A binder to this site had to cover exposed, greasy helical side chains while also accommodating the charges around them: acids on the neighboring loops and arginines on a nearby helix. The target was a bacterial carrier domain-containing protein, and the binder was a nanobody. All structures and outcomes described here are a model's predictions, plausible but unverified by experiment.

Target sequence: MEIKEKLALLEEEVLDMAAGELKPETALEDIDTWDSMAALSLIVLMEDKFSKKLTRDNLRTFVTVQDILNFMG

Starting nanobody: QVQLQESGGGLVQAGGSLRLSCKASGITGDDFVMTWYRQAPGKERELVALISYDGRSFTVDSVKGRFTISRDNVQNTVYLEMNNLKPEDTAVYYCNALDILADIDYWGQGTQVTVSS

In silico complex, binder last:
């Protein structure tokens, strides 16, 4: 899956953001829609689309969108 | 002190309905996601449904169309409406409040749901 497709999934399914707004260097704390519901949606997305089990310990290490992209593989 | 108290479980015939309630007290933030889990004997606890403070919700595929999660923020109560119940829905149902970004969660004691054929 290409990086643009990964970003689009995050914008639409996790963060409720307009297309093209999200960049790898964007800090999660600067995203108004990054909340506990978004984090849980990301856990679900990682398992359903990427077959990755995202743990709460993993989430605590994430600072930027790039960290999410790295976990996606 | 945060307390979660489930109610509404019981014995019901297949095809029947139940409404579970989870009364939450002592929760003071709005970034808690309220969740229903269930655990059948000899199985792992599994997610059923979750709902955010502002009403965004998700229900797992196995119960989609049959179970509905909702909340009343004035009463601090979360509901699970369970319709068209099947024997495989038999489990202890647990309420959970989770602020995952703060790494804080609370669990209720559980309520038994038994669906007979």
């Amino acid at each position: 899956m290409e990086i643009k497709e990964k970003l689009a999934l995050l914008e639409e399914e996790v963060l409720d953001m307009a297309a093209g707004e999200l960049k790898p260097e964007t800090a999660l704390e600067d995203i108004d829609t990054w909340d506990s519901m978004a984090a849980l949606s990301l856990i679900v997305l990682m398992e359903d689309k990427f077959s990755k089990k995202l743990t709460r310990d993993n989430l605590r290490t994430f600072v930027t969108v790039q960290d999410i992209l790295n976990f996606m593989g | 002190q945060v307390q979660l108290q489930e109610s509404g479980g019981g014995l019901v015939q297949a095809g029947g309905s139940l409404r579970l309630s989870c009364k939450a007290s002592g929760i003071t933030g709005d970034d808690f996601v309220m969740t229903w889990y269930r655990q059948a004997p000899g199985k792992e606890r599994e997610l059923v449904a979750l709902i955010s403070y502002d009403g965004r919700s998700f229900t797992v595929d196995s119960v989609k169309g049959r179970f509905t999660i909702s909340r009343d923020n004035v009463q601090n109560t979360v509901y699970l409406e369970m319709n068209n119940l099947k024997p495989e829905d038999t489990a202890v149902y647990y309420c959970n409040a989770l602020d995952i970004l703060a790494d804080i969660d609370y669990w209720g004691q559980g309520t038994q749901v038994t669906v007979s054929s």

Residues are numbered sequentially along each chain, without an antibody numbering scheme. The nanobody's binding loops, CDR1, CDR2 and CDR3, met a helical stretch of the target beginning at Ser36, the preceding loop bearing Trp34 and Asp35, and the helix bearing Arg56 and Arg60. Both chains had an Arg56. Every mutation was in the binder, and each round modified the running best, initially the starting nanobody.

Round 1 tried Asp31Gly/Arg56Gln/Asp103Thr, which basically pushed predicted binding far downward. The binder's Asp31 (CDR1) had hydrogen-bonded to target Ser36, its Arg56 (CDR2) had formed a salt bridge with target Asp35, and its Asp103 (CDR3) had paired with target Arg56 and Arg60. The variant could not be placed reliably. Removing polar anchors from every loop at once was probably too costly.

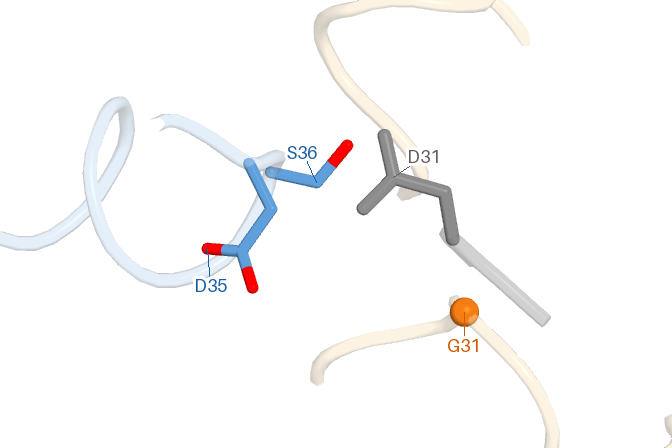
Asp31Gly beside target Asp35 and Ser36, with the old side chain in gray, the new in orange and target residues in blue. Here and below, any dashes link polar atoms that lie close in one sampled model; the text goes by what most predictions agree on, which may be fewer bonds.

In round 2, the binder with Ser57Leu/Leu101Pro was predicted to underperform the running best by far. Ser57 (CDR2) had only grazed target Met37, whereas Leu101 (CDR3) had rested against target Trp34, Asp35 and Ser36. No dependable binding geometry emerged. Proline restricts the backbone and lacks an amide hydrogen, so it may have distorted CDR3.

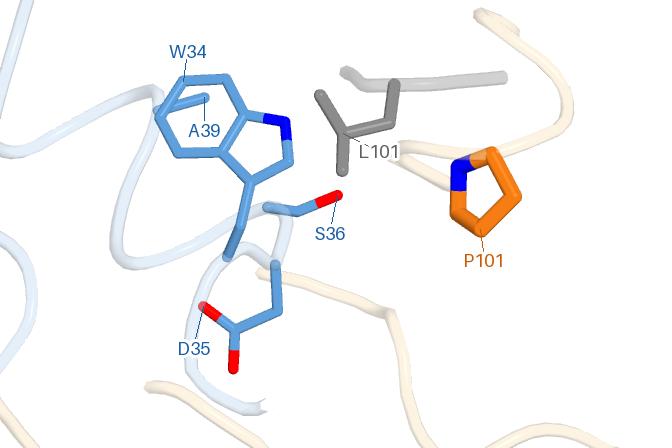
Leu101Pro, overlaid on the earlier pose, with target Trp34, Asp35, Ser36 and Ala39.

Against the target, round 3's Val33Ala/Ser52Thr/Leu101Gln form was predicted to perform far worse than the running best. Val33 (CDR1) had touched target Ser36, Met37 and Leu40, and Ser52 (CDR2) had lain against Met37. The mutations trimmed one, branched the other and made position 101 polar. With the new arrangement uncertain, their effects could not be separated.

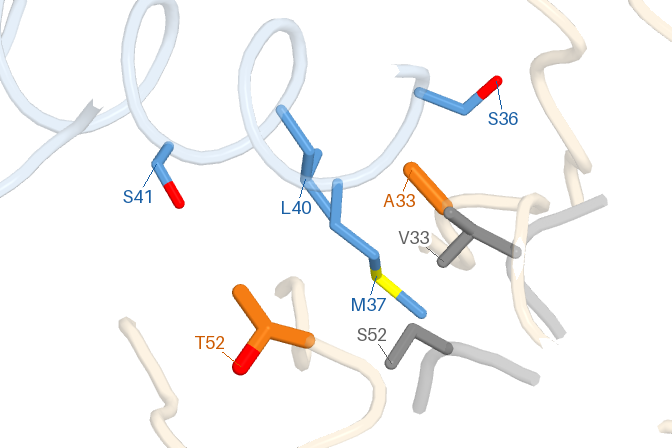
Val33Ala and Ser52Thr near target Ser36, Met37, Leu40 and Ser41.

Introducing Asp31Gln/Ser52Trp/Asp103Glu in round 4 gave much looser predicted binding. The model found no convincing fit. Tryptophan may have crowded target Met37 where a small serine had sat. Glutamate kept the charge facing the target's arginines, but its extra methylene, like glutamine's at binder position 31, could have displaced the polar group.

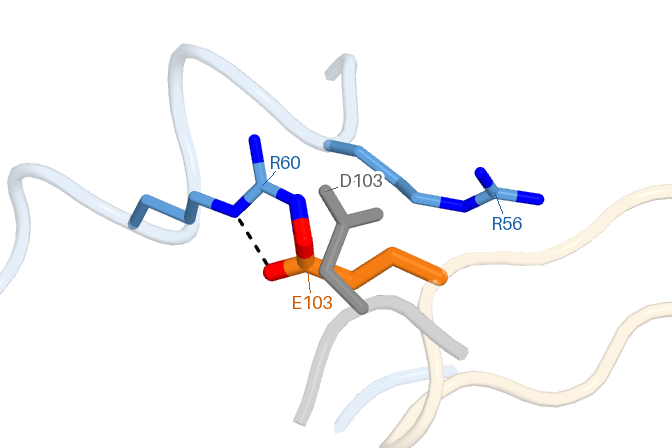
Asp103Glu with target Arg56 and Arg60.

Round 5's Asp31His/Val33Gln/Ile100His was a large loss for predicted binding. Ile100 (CDR3) had lain against target Ser36, Leu40, Arg56 and Leu59, with a backbone hydrogen bond to Ser36. The variant's position was unresolved. Polar replacements for Val33 and Ile100 plausibly suited the leucine surface poorly, since burying polar groups costs them their bonds to water.

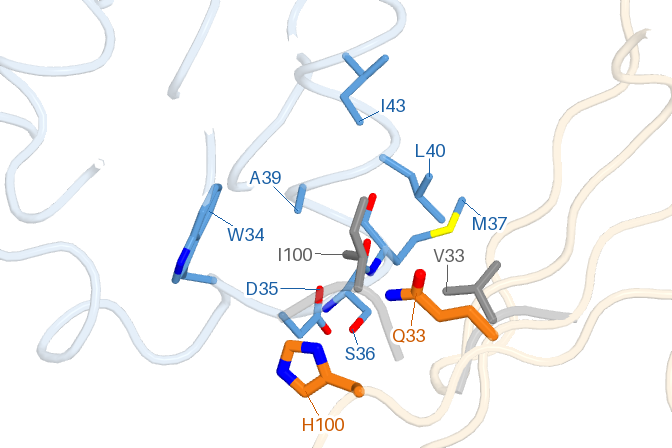
Ile100His and Val33Gln, overlaid on the earlier pose, near target Ser36, Met37 and Leu40.

In round 6, Asp99Glu/Ile100Ser pushed predicted binding sharply downward. The binder's Asp99 (CDR3) had hydrogen-bonded to target Ser36, and no trustworthy complex was obtained with the longer acid and its new neighbor. Serine also offered little of the hydrocarbon with which Ile100 had covered the target's leucines, a likely contributor.

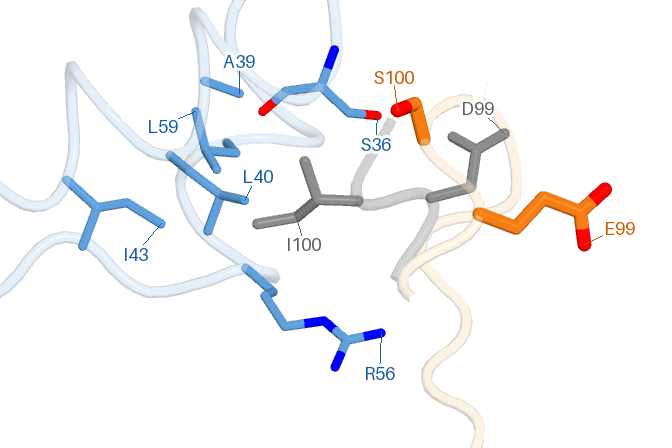
Ile100Ser and Asp99Glu, overlaid on the earlier pose, near target Ser36, Leu40 and Leu59.

The binder with Ser52Glu/Leu98Ala, in round 7, was predicted to fall far short of the running best. Leu98 (CDR3) had covered target Leu40, which alanine would struggle to reach. Glutamate put a charge by target Met37, not far from acidic Asp35. Either could explain why the variant found no settled position.

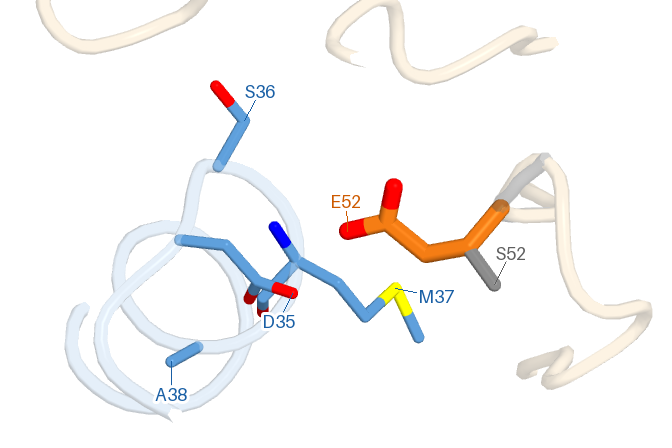
Ser52Glu, overlaid on the earlier pose, with target Asp35, Ser36, Met37 and Ala38.

Round 8's Arg56Lys/Leu98Ala/Leu101Gly form was modelled as performing worse than the running best. The binder's Lys56 still touched target Met37 but lost the salt bridge to Asp35, so positive charge alone seemed insufficient. Ala98 and Gly101 merely brushed target Ser36, leaving the leucines' former contacts vacant. New framework contacts with target Val44 apparently did not compensate.

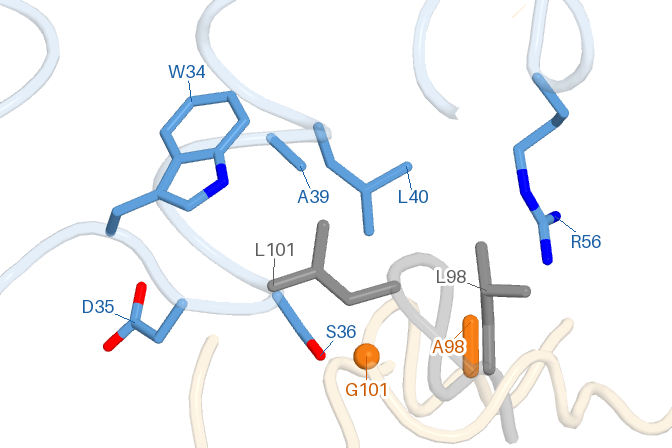
Leu101Gly and Leu98Ala near target Trp34, Asp35, Ser36 and Leu40.

Introducing Phe58Lys/Leu98Ile/Asp99Asn in round 9 gave tighter predicted binding. Phe58 (CDR2) had scarcely reached target Val44. Lysine instead formed a salt bridge with target Glu13, hydrogen-bonded to its backbone and leaned against Ser41. Ile98 preserved the contact with target Leu40, and Asn99 the hydrogen bond to Ser36. The new charge pair was the most visible explanation, although it was not tested alone. All three mutations were carried forward.

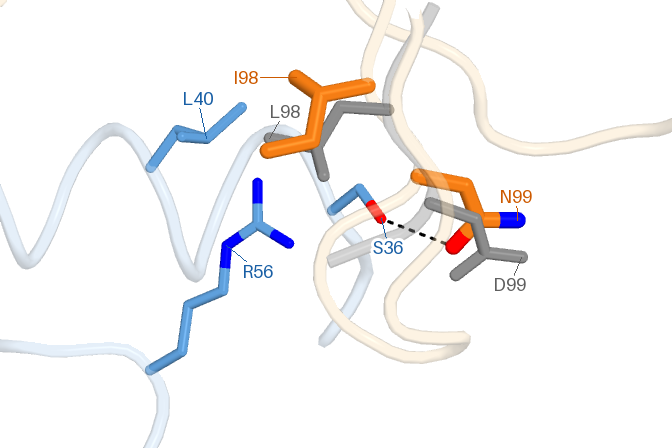
Leu98Ile and Asp99Asn with target Ser36, Leu40 and Arg56.

Round 10's Asn99Phe/Leu101Ile/Asp103Tyr was a loss for predicted binding. Phe99 could not maintain the hydrogen bond to target Ser36. Ile101 still met target Trp34 and Asp35 but lacked the backbone bond to Ser36 that Leu101 now made. Tyr103 lay against target Arg60 without the former salt bridges. Nonpolar contact seemed a poor exchange for these polar links.

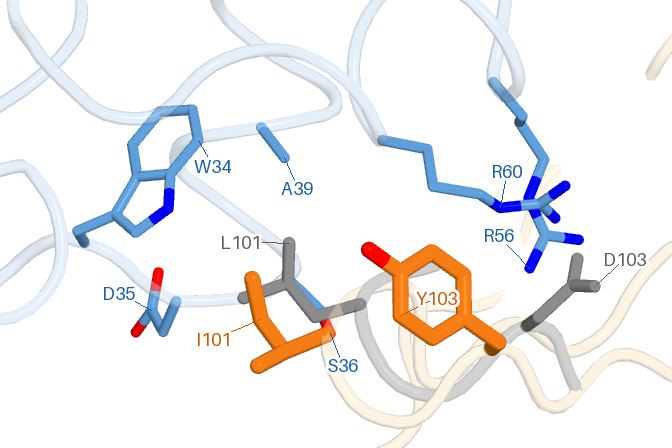
Leu101Ile and Asp103Tyr near target Trp34, Asp35, Arg56 and Arg60.

In round 11, Asp31Tyr/Val33Thr/Ile100Trp drove predicted binding far downward. Tyr31 made no lasting contact, giving up the hydrogen bonds to target Ser36, and Thr33 retained only target Leu40. Trp100 kept its backbone bond and reached target Ala39, but binder Leu101 came away from Trp34 and Asp35. The bulky rings may have pried the loops out of position.

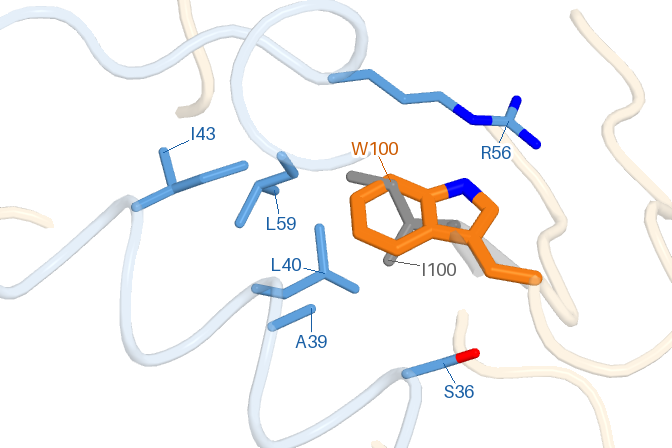
Ile100Trp among target Ser36, Ala39, Leu40, Arg56 and Leu59.

In round 12, the binder with Leu50Trp/Leu101Arg was predicted to roughly match the running best. Leu50 (CDR2) had touched target Met37 and Leu40; tryptophan added Val44 and a hydrogen bond to Ser41. Arg101 stayed against target Trp34 and Asp35, exchanging the bond to Ser36 for one to the Trp34 backbone. However, binder Lys58 lost its salt bridge with target Glu13. Gains and losses seemingly cancelled, and neither mutation was kept.

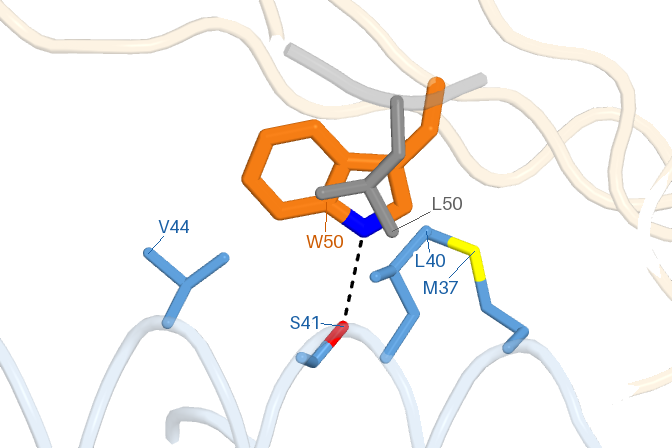
Leu50Trp with target Met37, Leu40, Ser41 and Val44.

Round 13's Val33Ala/Asp54Ser/Leu101Phe form was predicted to perform better than the running best. Phe101 retained target Trp34 and Asp35 and, while losing the bond to Ser36, reached Ala39 and Leu59, suggesting that a flat, nonpolar ring suited this patch. Ala33 released target Leu40 but kept Ser36 and Met37. Position 54 (CDR2) had no steady contact before or after. Meanwhile, binder Arg56 gained contacts with target Asp16 and Thr33. This became the running best, showing that Val33Ala, also present in round 3, could be accommodated in different company.

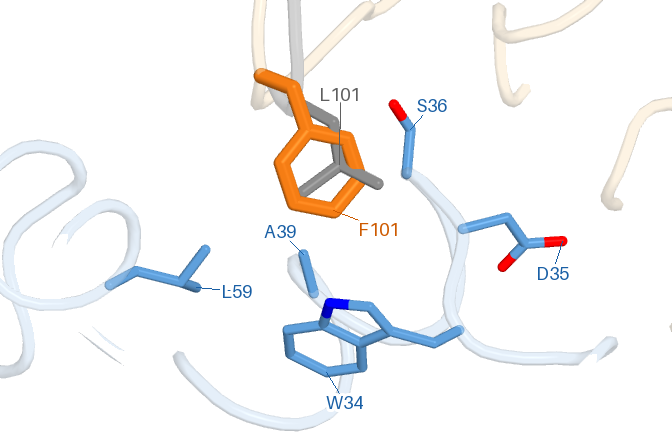
Leu101Phe with target Trp34, Asp35, Ser36, Ala39 and Leu59.

Introducing Asp31Gln/Ser57Thr/Asn99Ser in round 14 gave looser predicted binding. Gln31 kept its backbone hydrogen bond to target Ser36 but lost those made by the aspartate side chain. Positions 57 and 99 were marginal contacts before and after, while binder Ile100 and Phe101 slipped off target Leu59. The short aspartate probably fitted the start of the target helix particularly well, since such sites often welcome a negative charge.

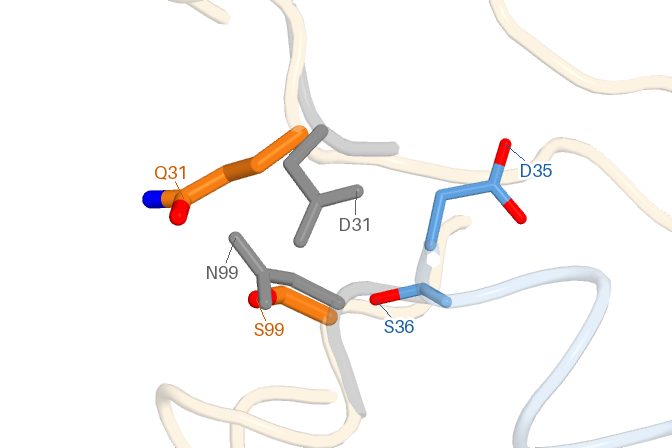
Asp31Gln and Asn99Ser near target Asp35 and Ser36.

Round 15's Tyr53Asp/Asp103Asn was a gain for predicted binding, and both mutations were kept. Position 53 (CDR2) made no persistent contact in either form. Asp103, by now paired only with target Arg56, gave way to a neutral amide that hydrogen-bonded to the same residue. Binder Ile100 and Phe101 lost target Leu59, and binder Asp31 moved close to the like-charged target Asp35. These contacts did not explain the improvement.

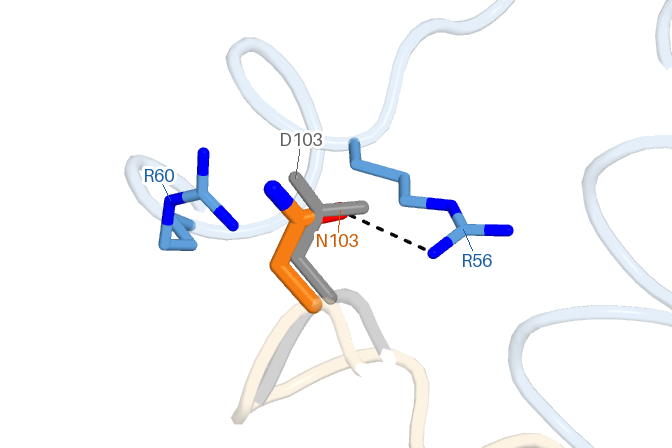
Asp103Asn with target Arg56 and Arg60.

In round 16, Ser57Leu/Ile98Tyr/Ile100Phe pushed predicted binding downward. Leu57 remained peripheral. Ile98 had come to rest against target Arg56, and tyrosine added Leu40. Phe100 left target Arg56 for Leu59 and Arg60, while binder Phe101 lost Ala39 and Asn103 switched its hydrogen bond from Arg56 to Arg60. The larger rings reached more surface but apparently disturbed their neighbors.

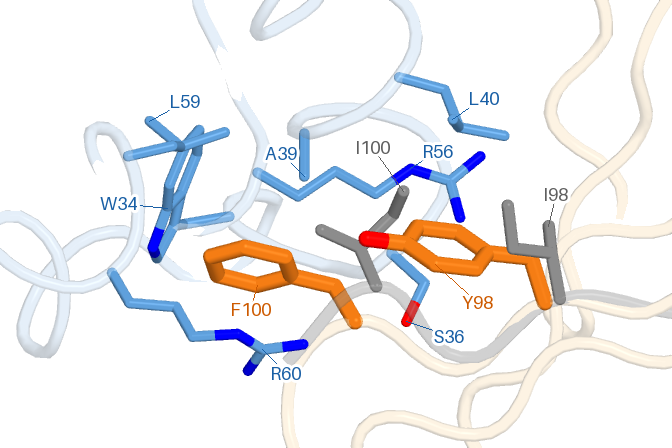
Ile100Phe and Ile98Tyr near target Leu40, Arg56, Leu59 and Arg60.

The binder with Ala33Lys/Arg56Lys/Asn103Gln, in round 17, was predicted to underperform the running best severely. Binder Arg56 had bridged target Asp16 and Asp35 and hydrogen-bonded to the Thr33 backbone, a network that lysine's single amino group would struggle to reproduce. Lys33 also brought a long, charged chain beside target Met37, and Gln103 lengthened the partner of target Arg56. The variant could not be positioned with any certainty.

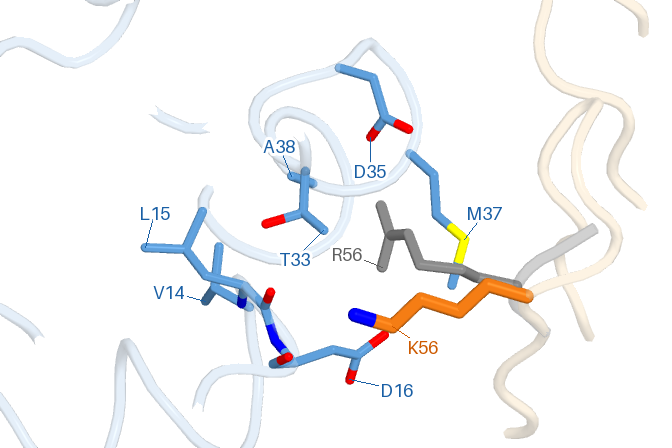
Arg56Lys, overlaid on the earlier pose, near target Asp16, Thr33, Asp35 and Met37.

Round 18's Ala33Val/Asn103Asp form was predicted to perform worse than the running best. These reversions restored the contact with target Leu40 and the salt bridge to target Arg56. However, binder Arg56 lost its hold on target Thr33 and Asp35. Local gains may thus have cost a more valuable network elsewhere, though neither reversion could be blamed individually.

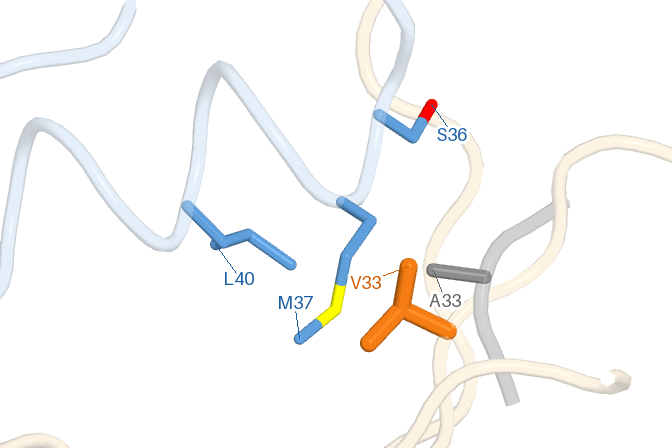
Ala33Val with target Ser36, Met37 and Leu40.

The overall best was therefore the round 15 design, carrying Val33Ala/Tyr53Asp/Asp54Ser/Phe58Lys/Leu98Ile/Asp99Asn/Leu101Phe/Asp103Asn. It was predicted to bind far better than the starting nanobody, with a confidently modelled interface.

Final nanobody: QVQLQESGGGLVQAGGSLRLSCKASGITGDDFAMTWYRQAPGKERELVALISDSGRSKTVDSVKGRFTISRDNVQNTVYLEMNNLKPEDTAVYYCNAINIFANIDYWGQGTQVTVSS

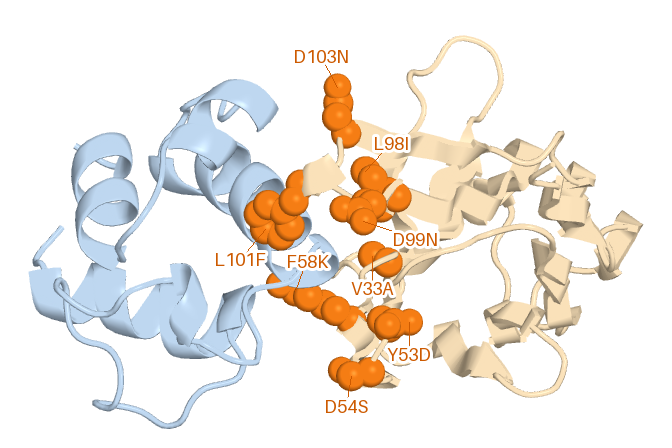
The final complex, with the target in pale blue, the binder in pale orange and side chains differing from the start as orange spheres.

Because mutations always came in groups, the preferences at individual positions remained inferences. The predictions favored a nonpolar center held by well-fitted polar groups. In the binder, that meant Asp31 hydrogen-bonding to target Ser36, Arg56 spanning target Asp16, Thr33 and Asp35, and Lys58 reaching target Glu13. Small Ala33 and Ser52, together with Leu50, accommodated target Met37. In CDR3, the predictions favored branched, aliphatic Ile100 against target Ser36 and Ala39, and aromatic Phe101 against Trp34, Asp35 and Ala39. Target Arg56 was met by the binder's Ile98, neutral Asn103 and acidic Asp105.

The predictions argued against replacing binder Asp31 or Arg56, enlarging Ser52, putting long polar chains at position 33, making position 100 polar or aromatic, and placing glycine or proline at 101. Above all, they favored additions that left the existing polar networks intact, since extra contacts gained at their expense did not improve modelled binding.